The target is an antibiotic biosynthesis monooxygenase from Actinomycetota, or possibly one domain of it.

Target sequence: MDPLYLVAVIKPKAEGAATVREFLDSMIAATRDEDGCEMYDLVVGDDDPSTWLMIEKWSSREHWDAHMVTPHVAKGNEALAGLLREPTELRFYSAK

Starting nanobody, numbered sequentially along the chain: QVQLVETGGGLVQTGGSLRLSCKASGRYGYITVMGWFRQAPGKERDFVAKIAVYTDITTYADSVKGRFTISRDNASNMVYLLMNNLKPEDTAVYYCAAAFSFFAASDDENDFGYWGQGTQVTVSS

All structures and effects described here come from computation, and none has been measured by experiment.

The first step examines a binder variant carrying Tyr54 to Thr, Phe100 to Leu and Ser106 to Thr, and the predicted result is a loss relative to the starting design, which remains the running best. Tyr54, in CDR2, originally hydrogen-bonds to the target's Arg61 and Asp65 and lies against helical residues including Trp64, Met68 and Val69. In CDR3, Phe100 forms a backbone hydrogen bond with target Leu90, while Ser106 only grazes Pro87. The variant cannot be placed reliably, but threonine is plausibly too short to replace the tyrosine.

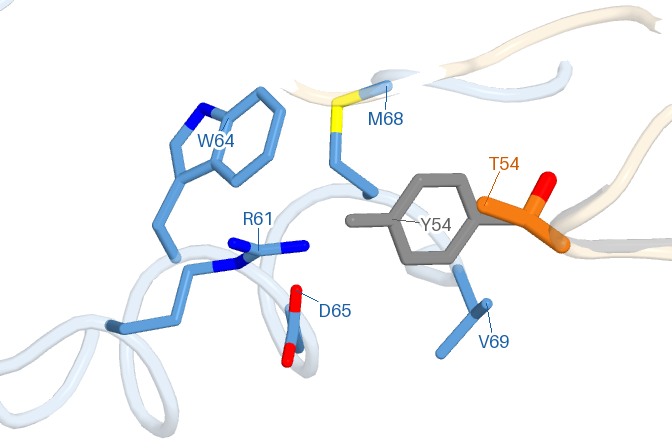
Tyr54 to Thr, overlaid on the earlier pose near target Arg61, Trp64, Asp65 and Met68, with the old side chain gray, the new one orange and target residues blue. These views use one predicted model apiece and draw its polar contacts as dashes; the description keeps to bonds found in a majority of the models.

Following Thr32 to Ile and Phe103 to Gly, the target is expected to be bound worse than by the running best. Thr32, in CDR1, makes only marginal contact, whereas the CDR3 ring of Phe103 rests against target Met27, Gly76, Leu80 and Thr88. No dependable complex emerges. Glycine removes that nonpolar surface and may loosen the loop.

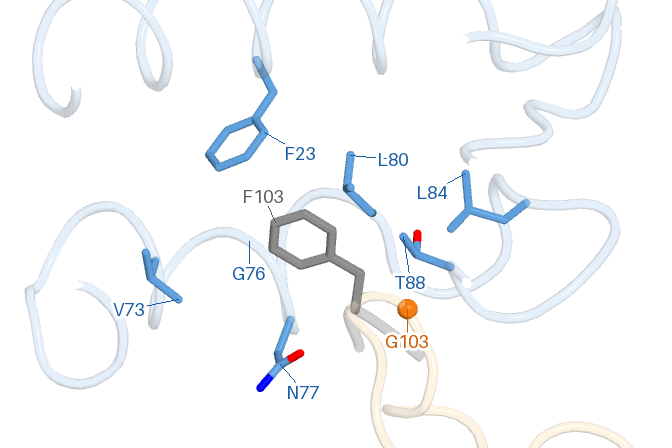
Phe103 to Gly, with target Val73, Gly76, Leu80 and Thr88.

The mutant combining Phe102 to Trp and Ala105 to Glu, both in CDR3, is classified as affinity-reducing in the prediction. Phe102 contacts target Met68, Val73 and Leu90 and pairs through its backbone with Thr88; Ala105 has no persistent partner. The variant's placement is uncertain, so the contacts do not explain the loss.

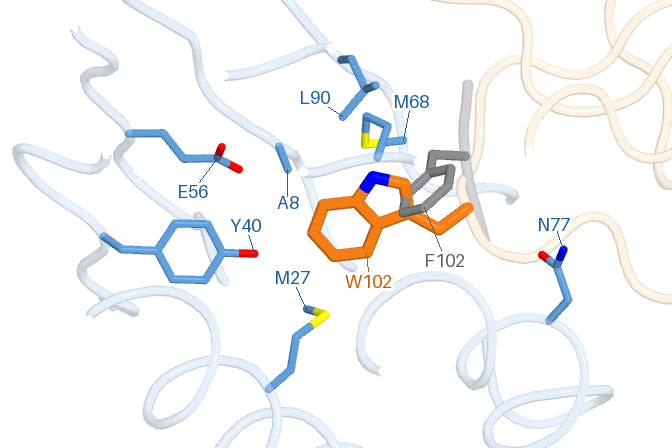
Phe102 to Trp, with target Met27, Tyr40, Met68 and Leu90.

The substitutions Tyr30 to Glu and Asp111 to Phe together reduce predicted affinity for the target. Tyr30, in CDR1, lies against target Leu4, Arg61 and Phe92, and Asp111, in CDR3, touches Pro87. No reliable binding mode is found. A carboxylate is probably a poor replacement for a ring on the largely nonpolar patch around Phe92.

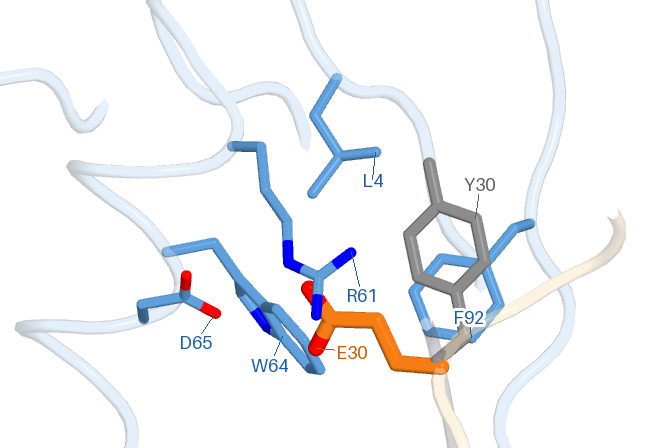
Tyr30 to Glu, overlaid on the earlier pose near target Leu4, Arg61 and Phe92.

With Gly29 to Leu, Phe100 to Arg and Ser101 to Arg on the binder, modelled binding is sharply up, and this variant becomes the running best. Where Ser101 only skimmed the target, Arg101 forms a salt bridge with Glu86, hydrogen-bonds to the Pro87 backbone and lies along Pro87 and Glu89. A long cationic side chain should suit this acidic stretch. Arg100 retains the backbone bond to target Leu90 and adds contact with Phe92. The gain comes despite the loss of the hydrogen bonds from binder positions 29 and 54 to target Arg61, and cannot be assigned to one substitution.

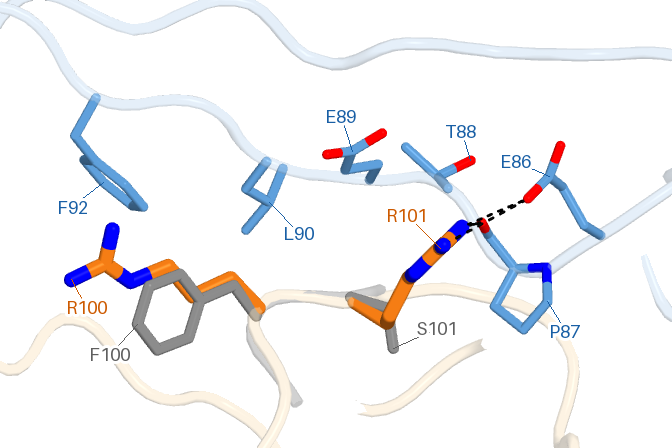
Ser101 to Arg and Phe100 to Arg, with target Glu86, Pro87, Glu89, Leu90 and Phe92.

The variant with Phe102 to Trp and Ala105 to Glu, now built on this running best, is predicted to bind more strongly and is carried forward. Trp102 keeps the backbone bond to target Thr88 and the contact with Met68, and exchanges Val73 for Leu90. Glu105 brushes target Asn77 and Pro87, and an unfavorable approach of binder Asp111 to target Glu86 disappears. Since the same pair lost ground earlier, its benefit depends on the background, perhaps because the arginines hold CDR3 where the larger ring can fit.

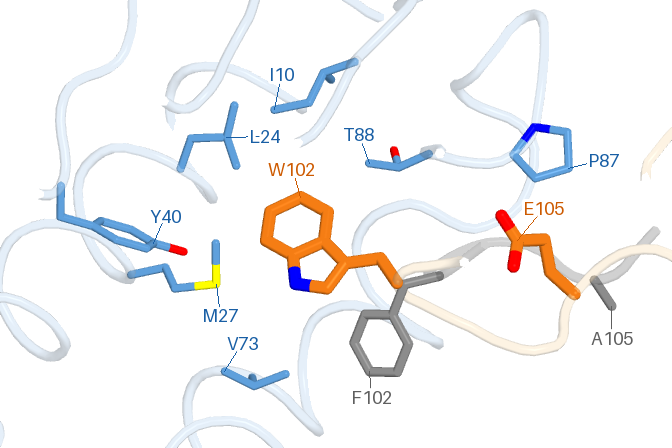
Phe102 to Trp and Ala105 to Glu, with target Met27, Val73, Pro87 and Thr88.

Binding is next examined for Thr32 to Gln, Ala104 to Leu and Asp111 to Tyr, and the computed result is a large loss relative to the running best. Beforehand, Thr32 lightly touches target Trp64 and Leu90, Ala104 in CDR3 has no steady partner, and Asp111 meets Pro87. All three replacements add bulk, but without a trustworthy complex this step does not show which is responsible.

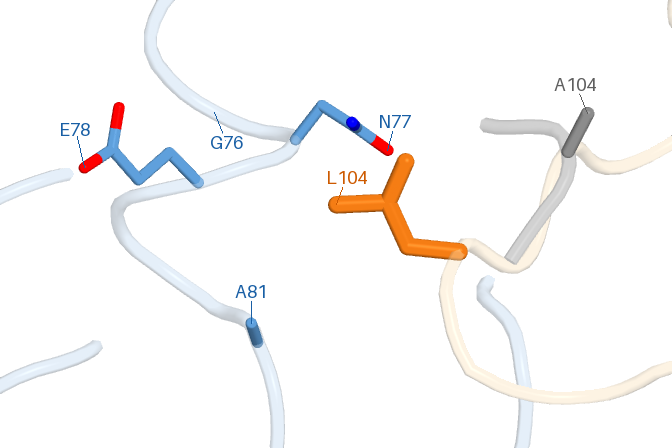
Ala104 to Leu, overlaid on the earlier pose near target Gly76, Asn77, Glu78 and Ala81.

Following Ala52 to Met, Tyr54 to Gln and Asp111 to Tyr, the target is predicted to be bound far worse than by the running best. Gln54 preserves the hydrogen bond to target Asp65 and contact with Met68, but gives up Trp64 and Val69. CDR2 position 52 stays clear of the target, and Tyr111 reaches Glu86 as well as Pro87. The likeliest cost is the missing ring at 54, suggesting that the hydrogen bond alone is insufficient.

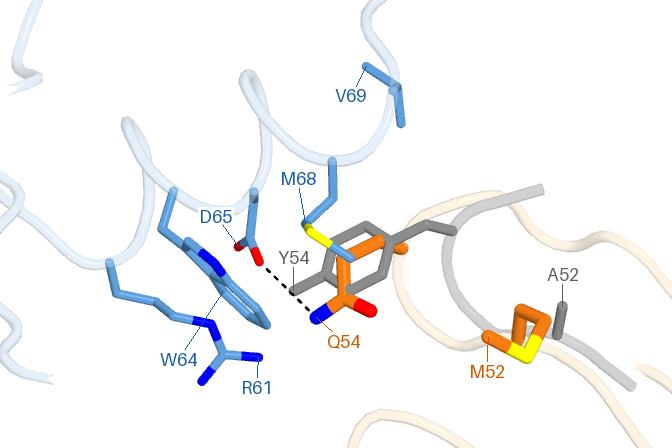
Tyr54 to Gln and Ala52 to Met, with target Trp64, Asp65, Met68 and Val69.

The mutant with Tyr28 to Phe and Tyr54 to Leu is classified as strongly affinity-reducing in the model. Tyr28, in CDR1, has only a glancing contact with target Ser94, so the change at 54 is the more probable cause, although the variant's position is unresolved. Leucine is hydrophobic but offers neither a flat ring for the target helix nor a hydroxyl for Asp65.

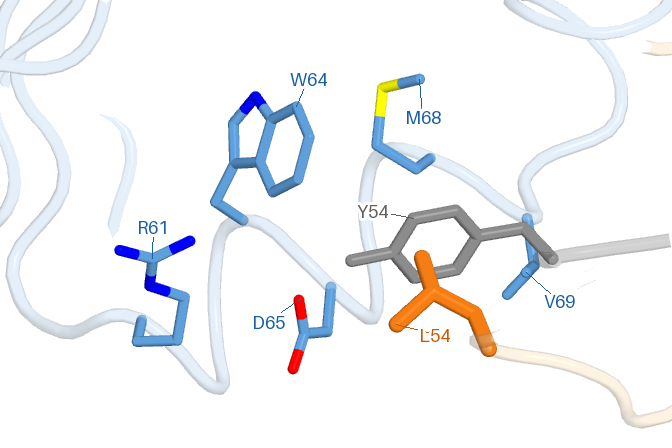
Tyr54 to Leu, with target Trp64, Asp65, Met68 and Val69.

The substitutions Tyr54 to Gln, Phe103 to Gly and Asn110 to Lys greatly reduce predicted affinity. Gln54 again keeps only target Asp65 and Met68. Gly103 forfeits the ring's contacts with target Val73, Gly76 and Leu80 and merely grazes Asn77, while CDR3 position 110 has no lasting contact in either form. Two aromatic patches shrink at once, which probably accounts for the decline.

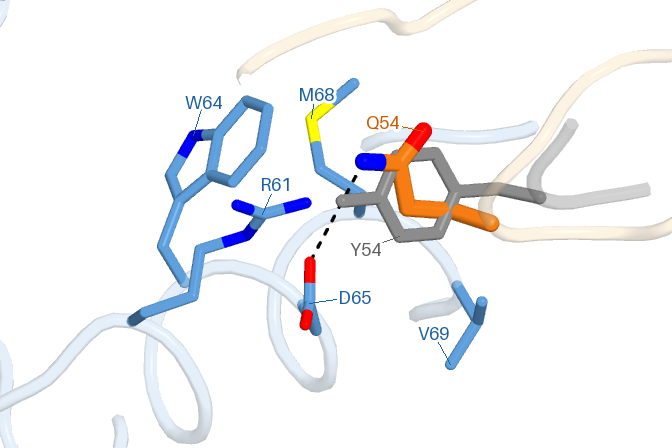
Tyr54 to Gln, with target Arg61, Trp64, Asp65, Met68 and Val69.

With Tyr28 to Ser and Arg100 to Tyr on the binder, computed binding is steeply down against the running best. Tyr28 is peripheral, whereas Arg100 bonds to the backbone of target Leu90 and leans on Phe92. The variant has no well-defined placement. A rigid ring may fit beside this strand less readily than flexible arginine, though an effect at position 28 cannot be excluded.

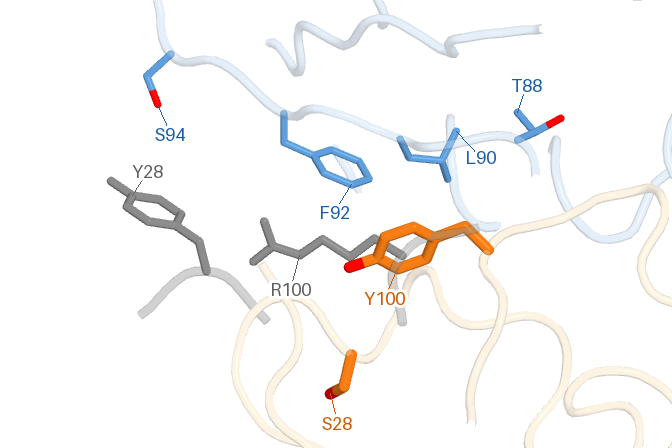
Arg100 to Tyr and Tyr28 to Ser, with target Thr88, Leu90, Phe92 and Ser94.

The variant with Tyr30 to Phe, Tyr54 to Asp and Phe103 to Ile is expected to bind much less strongly. These three rings contact the target around Phe92, Met68 and Leu80, respectively, and no credible arrangement remains once they are changed. Asp54 would put a negative charge next to target Asp65, and Ile103 offers less surface. The conservative change at 30 cannot be judged separately.

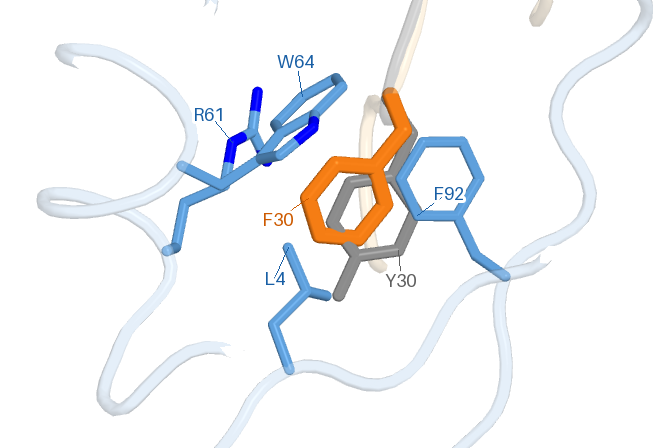
Tyr30 to Phe, overlaid on the earlier pose near target Leu4, Arg61, Trp64 and Phe92.

For Arg100 to Gly with Arg101 to His, the predicted result is a large loss relative to the running best. In that design, Arg100 engages target Leu90 and Phe92, and Arg101 rests on Pro87. The variant cannot be positioned with confidence. Glycine has no side chain to offer Phe92, and histidine is shorter than arginine and mostly neutral, probably a weaker match for the acidic surroundings.

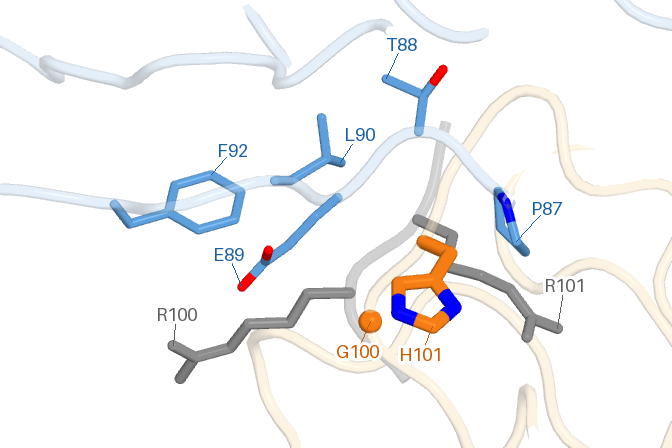
Arg101 to His and Arg100 to Gly, with target Pro87, Glu89, Leu90 and Phe92.

Following Tyr28 to Thr, Tyr30 to Ile and Arg101 to Ser, the target is expected to be bound far worse than by the running best. Thr28 makes no steady contact, and Ile30 keeps target Arg61 and Phe92 but trades Leu4 for Trp64. Ser101 returns to skimming target Pro87 through Leu90. The outcome is consistent with a need for arginine's reach and charge, although the CDR1 changes may contribute.

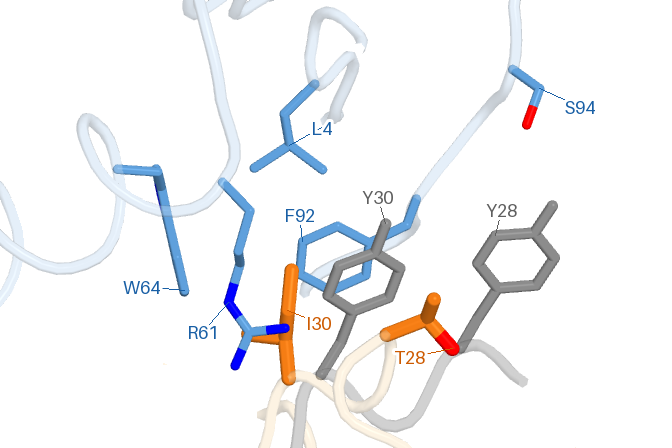
Tyr30 to Ile and Tyr28 to Thr, with target Leu4, Arg61, Trp64, Phe92 and Ser94.

The mutant with Tyr28 to Leu and Phe103 to Tyr is classified as strongly affinity-reducing by prediction, and its placement is unreliable. Phe103 sits against target Val73, Gly76 and Leu80, a nonpolar site where an added hydroxyl may be hard to accommodate. However, every variant that replaces Tyr28 has also fared badly, so that residue may matter more than its faint contact with target Ser94 suggests.

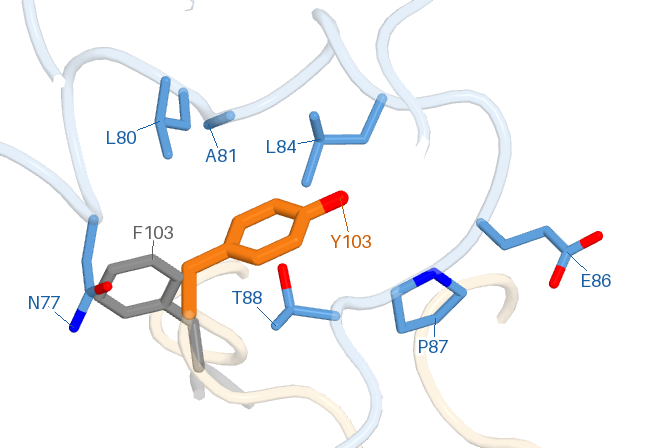
Phe103 to Tyr, with target Asn77, Leu80, Ala81 and Thr88.

The substitutions Tyr30 to Thr and Arg100 to Gly markedly reduce modelled affinity. Both original side chains touch target Phe92, and Tyr30 also covers Leu4 and Arg61. No convincing complex is obtained, plausibly because shortening both leaves this patch uncovered from two sides.

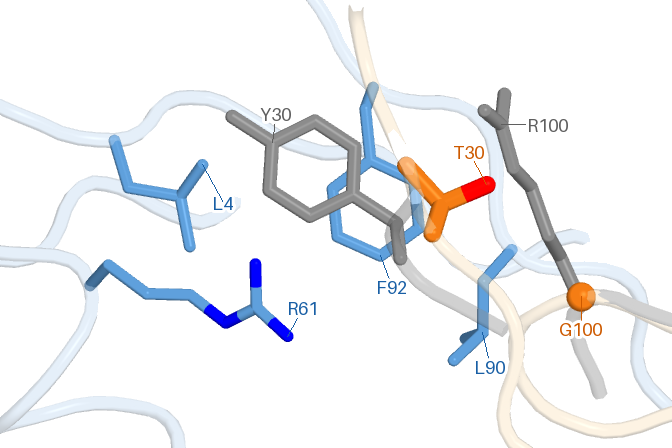
Tyr30 to Thr and Arg100 to Gly, overlaid on the earlier pose near target Leu4, Arg61, Leu90 and Phe92.

With Ala104 to Leu and Asp111 to Tyr on the binder, predicted binding is up, and the variant becomes the running best. Leu104 gains contact with target Pro87, and Tyr111 covers both Glu86 and Pro87 while removing a negative charge near this acidic loop. Binder Trp102 also leaves target Met68 and reaches Phe23, Gly76 and Leu80. The same pair accompanied Thr32 to Gln in an earlier large loss on the same background, which singles out Gln32 as the harmful change there.

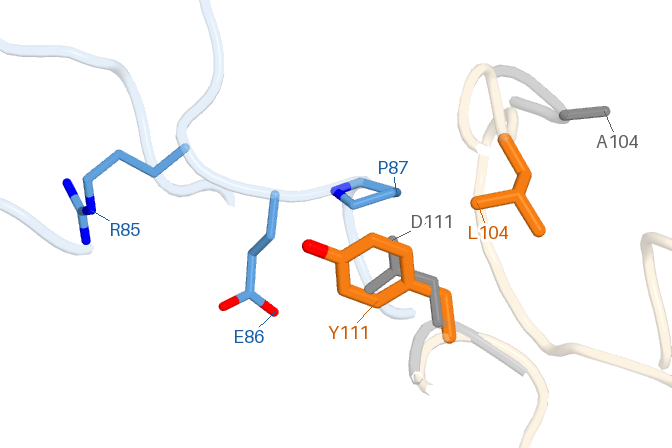
Asp111 to Tyr and Ala104 to Leu, with target Arg85, Glu86 and Pro87.

The variant with Arg100 to Ser and Phe103 to Gly is predicted to bind less strongly and is not retained. Ser100 keeps the backbone bond to target Leu90 but loses Phe92, and Gly103 gives up Gly76 and Leu80, just brushing Asn77. Binder Trp102 and Leu104 also lose their respective contacts with target Phe23 and Pro87. Gains elsewhere, including a backbone hydrogen bond from binder Leu29 to target Arg61, apparently do not compensate.

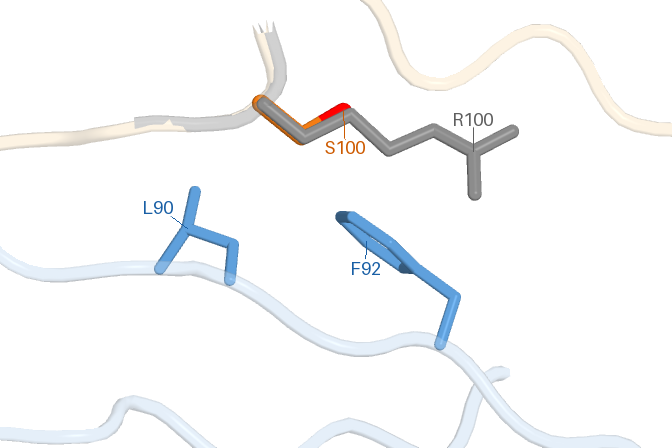
Arg100 to Ser, with target Leu90 and Phe92.

The best design overall carries Gly29 to Leu, Phe100 to Arg, Ser101 to Arg, Phe102 to Trp, Ala104 to Leu, Ala105 to Glu and Asp111 to Tyr. It is predicted to bind far better than the starting nanobody, with a confidently modelled interface.

Final sequence: QVQLVETGGGLVQTGGSLRLSCKASGRYLYITVMGWFRQAPGKERDFVAKIAVYTDITTYADSVKGRFTISRDNASNMVYLLMNNLKPEDTAVYYCAAARRWFLESDDENYFGYWGQGTQVTVSS

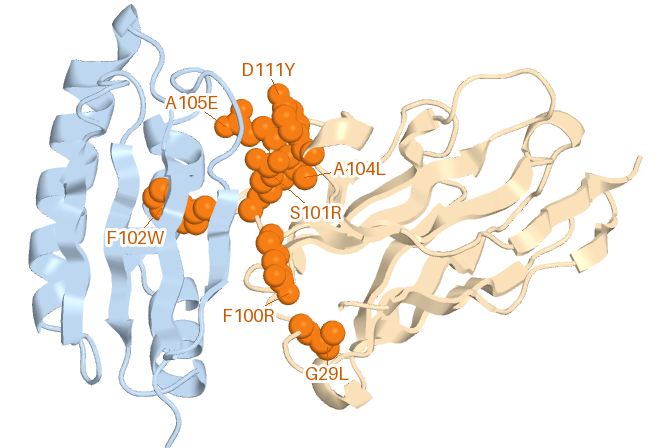
The whole final complex, with the target pale blue, the binder pale orange and side chains that differ from the start as orange spheres.

The predictions favor a CDR3 that pairs with the target's backbone, from binder position 100 to Leu90 and from 102 to Thr88, and surrounds those bonds with large side chains. Arginine is favored at 100, against target Phe92, and at 101, where it can form a salt bridge with Glu86. Once the arginines are present, tryptophan suits position 102, contacting target Phe23, Met27, Val73, Gly76 and Leu80, with binder Phe103 alongside on the same helical surface. Leu104 and Tyr111 add cover around target Pro87, and Glu105 rests on Ala81. Outside CDR3, the models favor keeping Tyr30 against target Leu4, Arg61 and Phe92, and Tyr54 against Trp64, Met68 and Val69 with its hydrogen bond to Asp65.

The predictions disfavor smaller side chains at binder positions 30, 54, 100, 101 and 103, glutamine at 32, and probably negative charge close to target Asp65 or Glu86. Tyr28 is also best kept. Because the substitutions were made in groups, most of these preferences are inferences from combinations, and a combination that loses on one background can gain on another.